Target, a Bacillota protein of the sigma-70 region 4 subfamily: MTDDILYRRYLGGDEDSLSALMERHGDKLTLYLDGCLHDLHESEDLMIEVFAYLIAKQPRIRDGGFRAYLYRSARRPTASAPRCGNTTGRAAGLGSC

Starting antibody Fv (heavy chain HC, light chain LC, each numbered sequentially): VH: QVQLLESGAVLARPGTSVKISCKASGFDITKYIMHWVKQRPGQGLEWIGGNRPKTGETMYDPKFQGRVTITADTSTSTVFMELSSLRSEDTAVYYCAREEDGVLAYWGQGTLVTVSS VL: DIQMTQSPSSLSASVGDRVTITCKASQDINDWLSWYQQKPEKAPKSLIYYTNKLQDGVPSRFSGSGSGTDYTLTISSLQPEDFATYYCLQLYSYPFTFGGGTKVEIK

This is the structural model for those sequences.
Amino acid sequence: MTDDILYRRYLGGDEDSLSALMERHGDKLTLYLDGCLHDLHESEDLMIEVFAYLIAKQPRIRDGGFRAYLYRSARRPTASAPRCGNTTGRAAGLGSC
Amino acid sequence: QVQLLESGAVLARPGTSVKISCKASGFDITKYIMHWVKQRPGQGLEWIGGNRPKTGETMYDPKFQGRVTITADTSTSTVFMELSSLRSEDTAVYYCAREEDGVLAYWGQGTLVTVSS
Amino acid sequence: DIQMTQSPSSLSASVGDRVTITCKASQDINDWLSWYQQKPEKAPKSLIYYTNKLQDGVPSRFSGSGSGTDYTLTISSLQPEDFATYYCLQLYSYPFTFGGGTKVEIK
Repeated sequence: MTDDILYRRYLGGDEDSLSALMERHGDKLTLYLDGCLHDLHESEDLMIEVFAYLIAKQPRIRDGGFRAYLYRSARRPTASAPRCGNTTGRAAGLGSC
Repeated sequence: QVQLLESGAVLARPGTSVKISCKASGFDITKYIMHWVKQRPGQGLEWIGGNRPKTGETMYDPKFQGRVTITADTSTSTVFMELSSLRSEDTAVYYCAREEDGVLAYWGQGTLVTVSS
Repeated sequence: DIQMTQSPSSLSASVGDRVTITCKASQDINDWLSWYQQKPEKAPKSLIYYTNKLQDGVPSRFSGSGSGTDYTLTISSLQPEDFATYYCLQLYSYPFTFGGGTKVEIK
């Protein structure tokens, strides 16, 4: 089952479909953030906050765009989208990345 | 078979309330958002609101906020809409519908509410 | 609130004609648009979801297209059973909003 189908099922009322997306993407997103933050605990907390944002806002995402949205949400703090792992070493977070 | 069976037609007086039911069969309502849609005689469709039965979350069109209450009873697989302070413009058919994949995929047959003058 | 402007409000066409109905949203709705058919004294029936995806059991003469603010329902070869009123619905942002409807009459 694709990410798009699972997310649309979540938006349509199936809470288990979001849990399935978190199971599918959670560890990978955490590892990606750890590459930026160099702090596994903080990276796990941020990954959880990204999924909490989906619960709070329930954004309507284009077909095929879920994974990109998820990773952009982890970096969303600025319109100029600072890159994780840039030379500033700033942590990826809700306020920066 | 997915089915949505609505309660029967209602004749009501102005200023009173009506509560319409929508009994679901063939699916688990805790996996869906259930919606209500109004249609006045000879008029178009108007979204009233929705309910996520699993969590109790509700969403209303501001035009109905304060007069409409949408609830669900998961033990009976039934969704309800209560409309209070009835007016003549509330005379309409009221549909329940199940959201699926970004569409209102299944619909009840509709409940006619007539508000007498 | 997102307004959906549907046009035309009515049309008459012959069996076999190509029919085009449009909906314009007051803002980008990110392809979260669905189409419905309603016959007199019946509940609406869903035709198309997410702009261009056909519901199961809907004939292939029905198609949807569009993006951003502009969306179209097309009936490639109108049949006698297609006499109905058609509605669009945006499911992008609460409150969800329908277009005003298009009544299709068969000559």

All structures and outcomes here were computed, and none was confirmed by experiment.

## Variant 1

Predicted binding after HC Y32R, HC E57K and LC D28W was weaker, so the starting design remained the template. HC Glu57 had hydrogen-bonded to target Gln58, while HC Tyr32 had grazed target Gly12 and Gly13, and LC Asp28 had brushed target Arg62. The swaps removed two acids and added two bases, which may have suited a partly basic site poorly. The variant could not be placed reliably, leaving its contacts unknown.

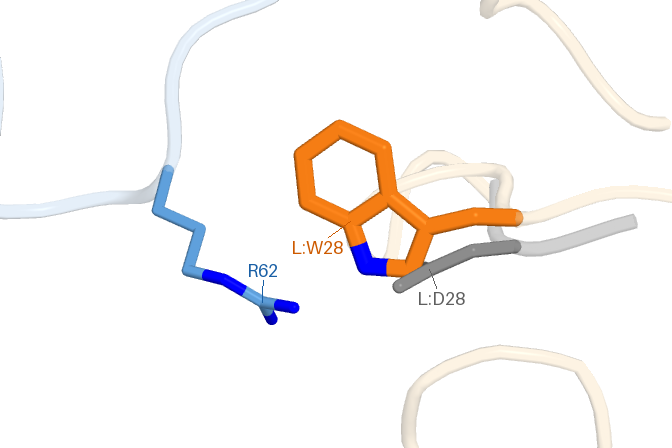
LC D28W near target Arg62, laid onto the template's pose, with the old side chain gray, the new one orange and target residues blue. Each close-up shows one of several predicted models, with close polar atoms joined by dashes; the discussion ignores those that don't recur across predictions.

## Variant 2

For the variant with HC R52L, HC E57Y and LC W32L, predicted affinity fell relative to the template. HC Arg52, in CDR-H2, had formed a salt bridge with target Glu15 and hydrogen bonds to Gln58 and the backbone of Tyr10 and Leu11. LC Trp32, in CDR-L1, had rested against target Arg8, Leu11 and Arg60 and bonded to the Ile61 backbone. Leucine side chains cannot hydrogen-bond, and HC Glu57's link to target Gln58 was also at stake. No dependable pose emerged, and the swaps could not be judged separately.

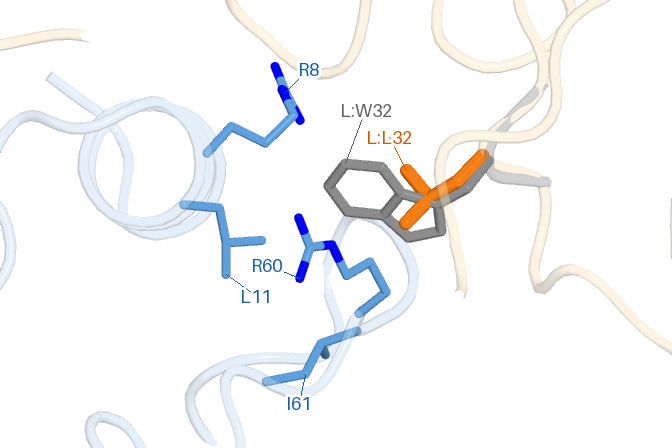
LC W32L on the template's pose, with target Arg8, Leu11, Arg60 and Ile61.

## Variant 3

Once HC R52S, LC L91V and LC Y92F were made, the modelled interaction was undermined. In CDR-L3, LC Tyr92 had lain against target Arg60, which LC Leu91 only skimmed. Those swaps were fairly conservative, whereas serine lacks the reach and charge that HC Arg52 brought to target Glu15. That made HC R52S the likeliest cause, though it was not isolated and the binding geometry was uncertain.

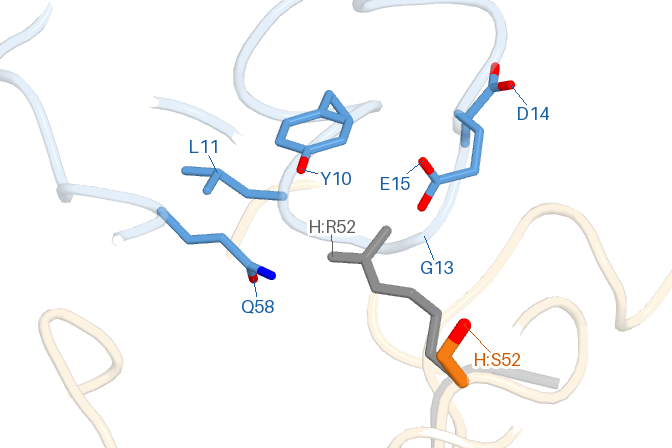
HC R52S on the template's pose, near target Tyr10, Leu11, Glu15 and Gln58.

## Variant 4

The HC T55W variant was predicted to lose affinity for the target. HC Thr55 had made only glancing contact with target Glu15, the salt-bridge partner of HC Arg52. A bulky indole might have crowded this polar corner of CDR-H2, but there was no trustworthy pose to confirm it.

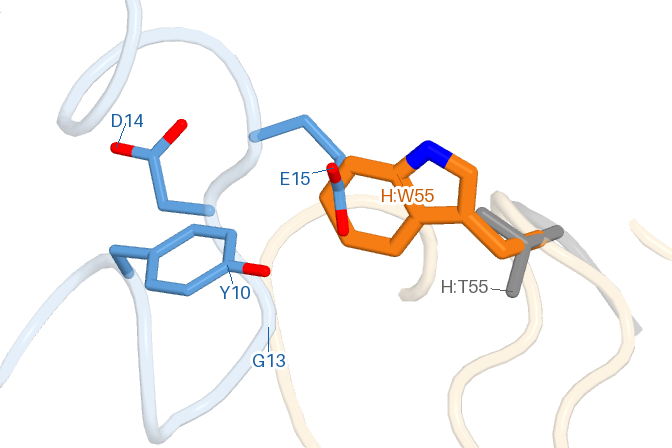
HC T55W on the template's pose, near target Tyr10, Gly13, Asp14 and Glu15.

## Variant 5

Benchmarked against the template, the variant with HC R52I, LC N30W and LC K53E ranked lower for predicted binding. LC Asn30 had hydrogen-bonded to target Arg62 and the Arg60 backbone, and LC Lys53 had paired with target Asp63. The swaps put bulk in place of a small amide, an acid where it could repel Asp63, and a hydrocarbon in place of HC Arg52. Any of these could have hurt, and the complex was left unresolved.

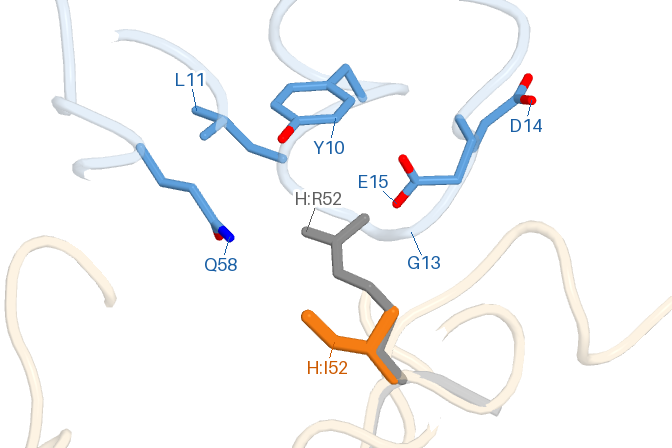
HC R52I on the template's pose, near target Tyr10, Leu11, Glu15 and Gln58.

## Variant 6

With LC F96D in place, the binder was expected to bind the target worse. LC Phe96, in CDR-L3, had only just reached target Arg60. Aspartate could in principle pair with arginine, but no credible pose was found. This position commonly packs between the two antibody domains, so a charge there may have disturbed the support for the loops.

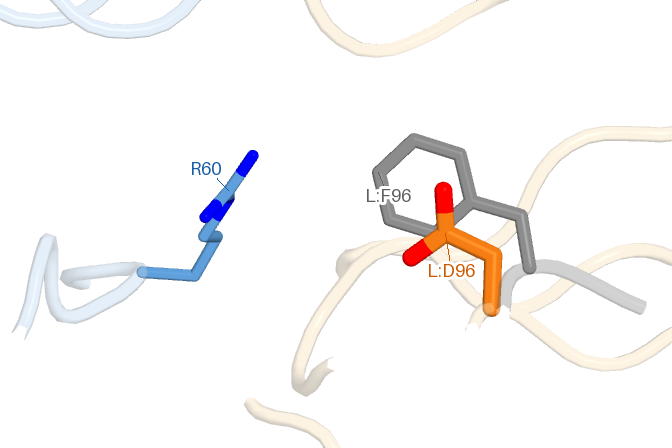
LC F96D with target Arg60.

## Variant 7

Predicted binding after LC N52D was about the same, and the template was kept. Neither asparagine nor aspartate at this CDR-L2 position made lasting contact with the target, which probably explained why the added charge mattered so little.

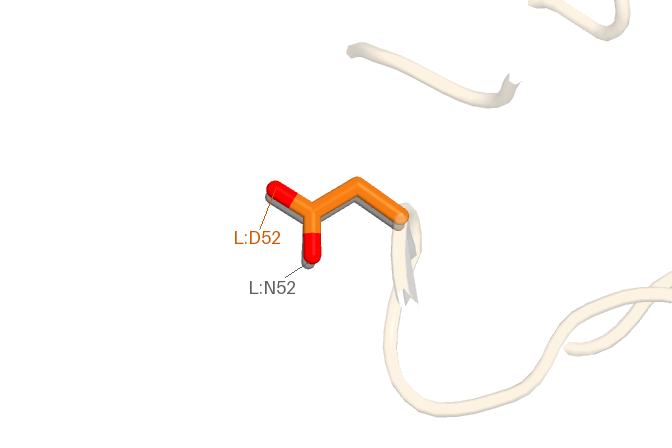
LC N52D, with the old binder laid onto the new pose and no target residue close enough to draw.

## Variant 8

For the HC K31Y variant, computed affinity fell relative to the template. HC Lys31, in CDR-H1, had formed salt bridges with target Asp14 and Asp16, along with a backbone-to-backbone hydrogen bond to Asp14. The variant's placement was unreliable, but tyrosine cannot supply a positive charge, which suggested that this acidic patch favored a basic partner.

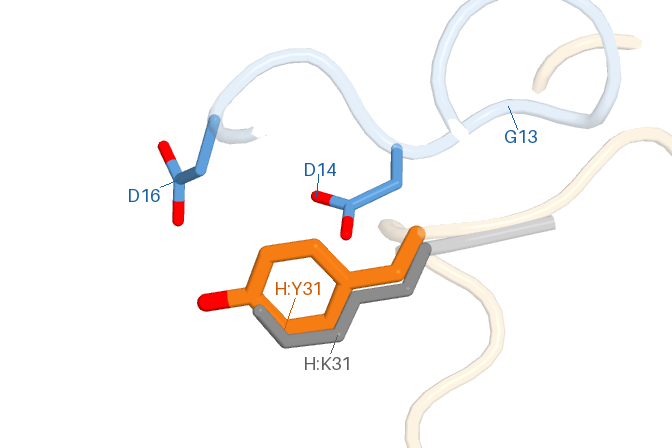
HC K31Y on the template's pose, with target Gly13, Asp14 and Asp16.

## Variant 9

Once HC I33V, HC K54R and HC E57Q were made, the predicted interaction was strengthened, and this variant became the template. HC Val33 kept isoleucine's packing and backbone hydrogen bond with target Gly12, and HC Gln57 kept the bond to target Gln58 without the negative charge. HC Arg54 lay against target Glu15, as lysine had, and added a salt bridge to Asp16. Elsewhere, LC Tyr50 stopped packing against target Arg62.

The broad guanidinium group reaching Asp16 was a plausible source of the gain, although no swap was tested alone.

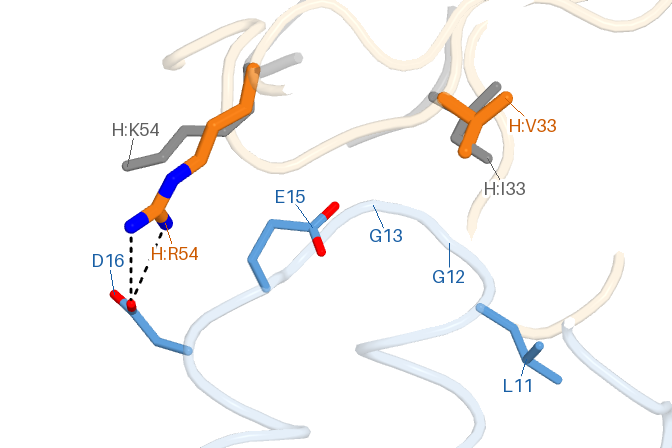
HC I33V and HC K54R with target Leu11, Gly12, Gly13, Glu15 and Asp16.

## Variant 10

The variant with HC R54Y, LC N30T and LC Y92R was predicted to lose a great deal of affinity. Tyrosine could not reproduce HC Arg54's salt bridge with target Asp16. LC Asn30 had packed against and hydrogen-bonded to target Arg62, which shorter threonine might not reach. LC Arg92 brought positive charge to where tyrosine had met target Arg60. With no settled pose, these remained possible causes only.

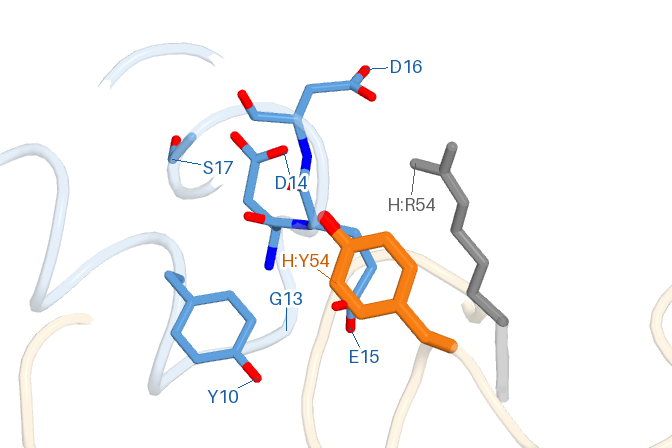
HC R54Y on the template's pose, near target Asp14, Glu15 and Asp16.

## Variant 11

Benchmarked against the template, HC Y32E ranked far lower for predicted binding. HC Tyr32 had only grazed target Gly12 and Gly13, too little contact to explain so large a drop, and the variant could not be positioned with confidence. The ring may have braced CDR-H1, where neighboring HC Lys31 and HC Val33 bonded to the target backbone.

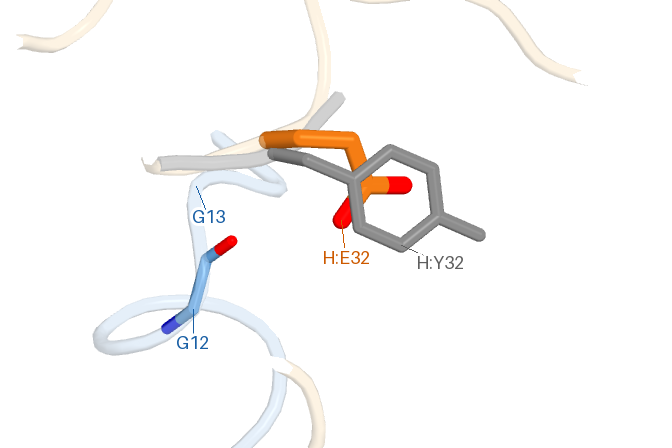
HC Y32E on the template's pose, with target Gly12 and Gly13.

## Variant 12

With LC W32Y in place, the binder was expected to bind better, and the swap was carried into the template. Like tryptophan, LC Tyr32 packed against target Arg8, Leu11 and Arg60 and hydrogen-bonded to the Ile61 backbone. It also packed against Ile61, while LC Asn30 regained a hydrogen bond to the target Arg60 backbone. The smaller ring seemed to fit more closely between the target's helix and loop, while still offering an aromatic face and a hydrogen-bonding group.

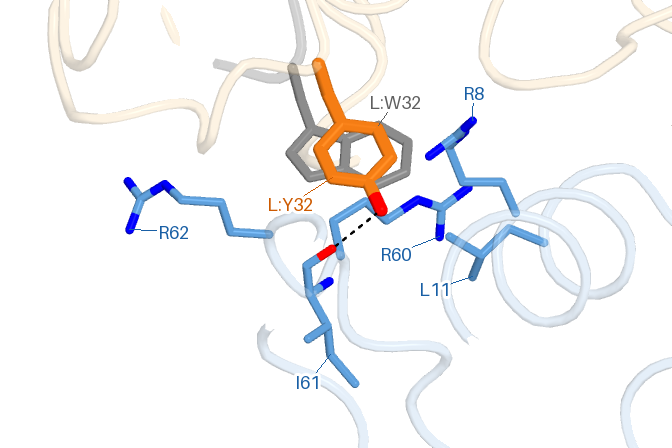
LC W32Y with target Arg8, Leu11, Arg60, Ile61 and Arg62.

## Variant 13

Predicted binding after HC Y32S, LC Y32N and LC Y50K was much weaker. LC Tyr50, in CDR-L2, had leaned on target Asp63 and hydrogen-bonded to its backbone. Lysine might have paired with that acid, but the variant also gave up the broad packing surface of LC Tyr32 and the ring of HC Tyr32. No convincing pose was obtained, and the loss could not be assigned to any one tyrosine.

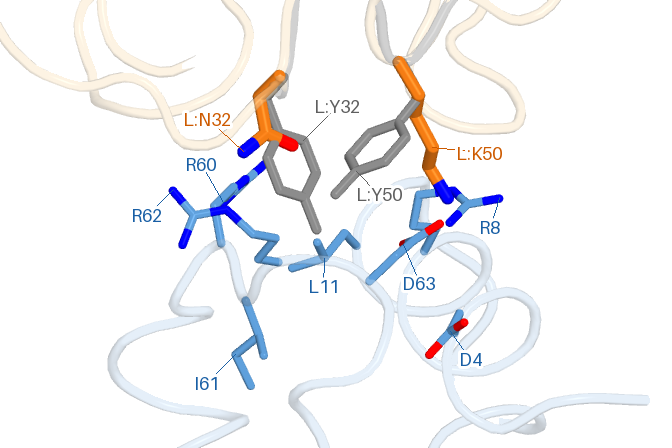
LC Y32N and LC Y50K on the template's pose, near target Arg8, Leu11, Arg60, Ile61 and Asp63.

## Variant 14

For the variant with HC R54G, HC E99L and LC Y32W, modelled affinity fell relative to the template. HC Gly54 lost arginine's hold on target Glu15 and Asp16. In CDR-H3, HC Glu99 had packed against target Gly12, whereas leucine only brushed Leu11, Gly12 and Arg60. LC Trp32 still met target Leu11 and Arg60, but not Arg8 or Ile61.

HC Lys31 gained a salt bridge to target Asp16. However, HC Arg52 and LC Asn30 lost their bonds to the backbone of target Leu11 and Arg60, respectively, and LC Asp28 lost a salt bridge with target Arg62. The interface appeared to loosen across both chains.

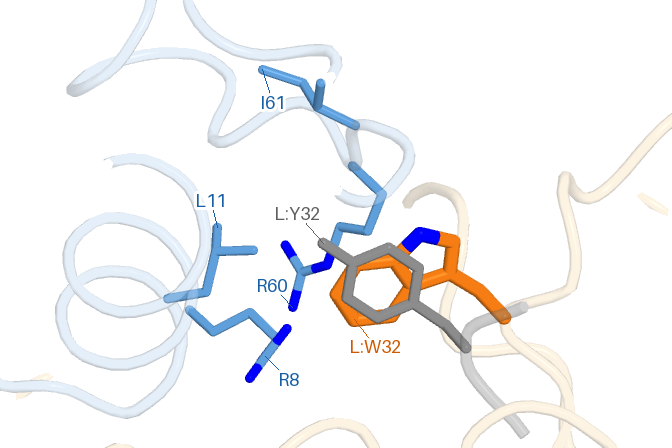
LC Y32W with target Arg8, Leu11, Arg60 and Ile61.

## Variant 15

Once HC Y32T was made, the predicted interaction was severely undermined. Threonine skimmed target Gly12 and Gly13 just as tyrosine had, while HC Glu99 traded its packing on target Gly12 for a salt bridge with Arg60. These shifts did not readily explain the size of the loss. Together with HC Y32E, the result suggested a structural role for the ring.

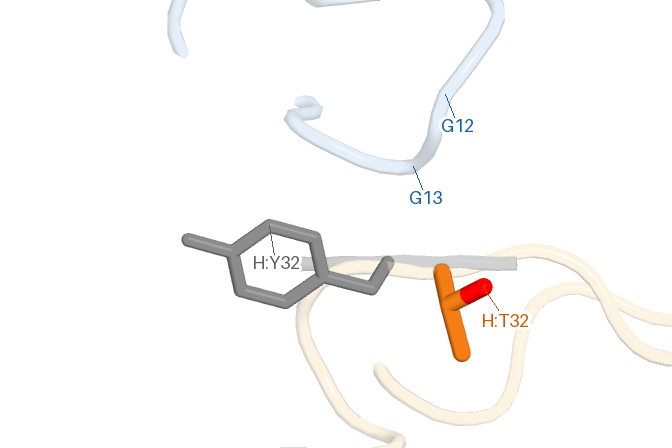
HC Y32T with target Gly12 and Gly13.

## Variant 16

The variant with HC P53V, HC G102A and LC Y92D was predicted to gain affinity, and it became the template. HC Val53, like proline, made no persistent target contact. HC Ala102 lightly touched target Arg8, where glycine had had no steady contact. LC Asp92 only grazed target Arg60, against which tyrosine had packed. HC Arg52 gained packing on target Gly13 but lost its bond to Gln58, and LC Asn30 lost its bond to the target Arg60 backbone.

The contacts offered no clear explanation. Altered loop flexibility or an acid near Arg60 might have helped, but the swaps were not separated.

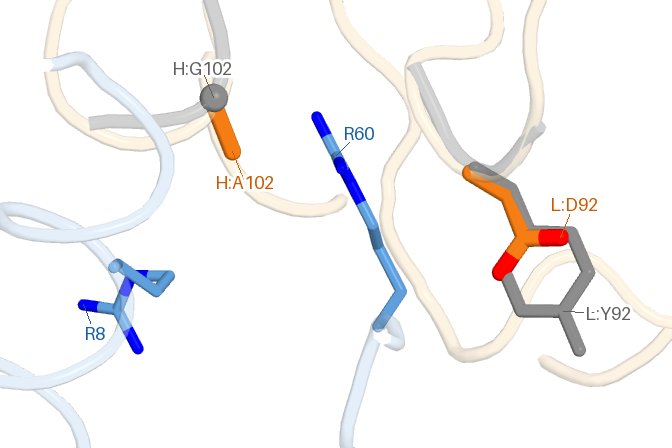
LC Y92D and HC G102A with target Arg8 and Arg60.

## Resulting design

Variant 16 was the best overall, with a confidently modelled interface and far better predicted binding than the start. It carried HC I33V, P53V, K54R, E57Q and G102A, plus LC W32Y and Y92D.

Final sequence: VH: QVQLLESGAVLARPGTSVKISCKASGFDITKYVMHWVKQRPGQGLEWIGGNRVRTGQTMYDPKFQGRVTITADTSTSTVFMELSSLRSEDTAVYYCAREEDAVLAYWGQGTLVTVSS VL: DIQMTQSPSSLSASVGDRVTITCKASQDINDYLSWYQQKPEKAPKSLIYYTNKLQDGVPSRFSGSGSGTDYTLTISSLQPEDFATYYCLQLDSYPFTFGGGTKVEIK

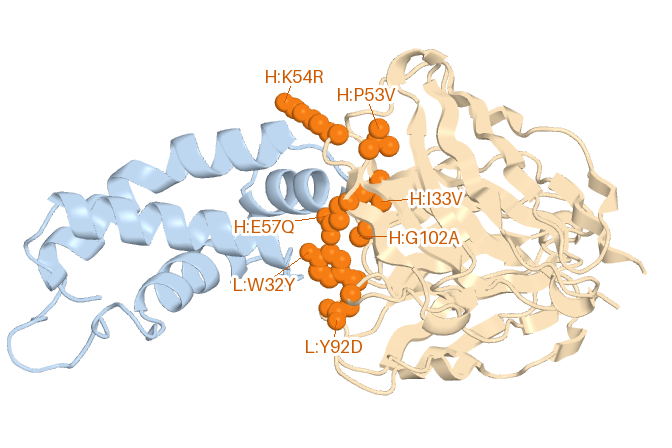
The final complex, with the target pale blue, the binder pale orange and side chains that differ from the start as orange spheres.

## What the predictions favored

At the target's acidic Asp14–Asp16 stretch, the predictions favored long basic side chains. HC Arg52 paired with target Glu15 and bonded to the Tyr10 and Leu11 backbone, and HC Arg54 paired with target Asp16. Lysine was preferred to tyrosine at HC position 31, though only its backbone bond to target Asp14 remained at the end. Nearby, compact HC Val33 and HC Glu99 packed against target Gly12, and polar HC Gln57 bonded to target Gln58.

Around target Arg8, Leu11 and the Arg60–Asp63 loop, they favored aromatic rings able to hydrogen-bond to backbone. Tyrosine at LC position 32 was the only gain traced to a single swap. LC Tyr50 held target Asp63, and HC Asp101 supplied a countercharge for target Arg8.

Single swaps argued against removing the HC Tyr32 ring, adding tryptophan at HC position 55 or placing an acid at LC position 96, although all three positions had barely met the target. Replacing HC Arg52 or HC Arg54 with uncharged residues also looked unfavorable, but only on the evidence of combined swaps.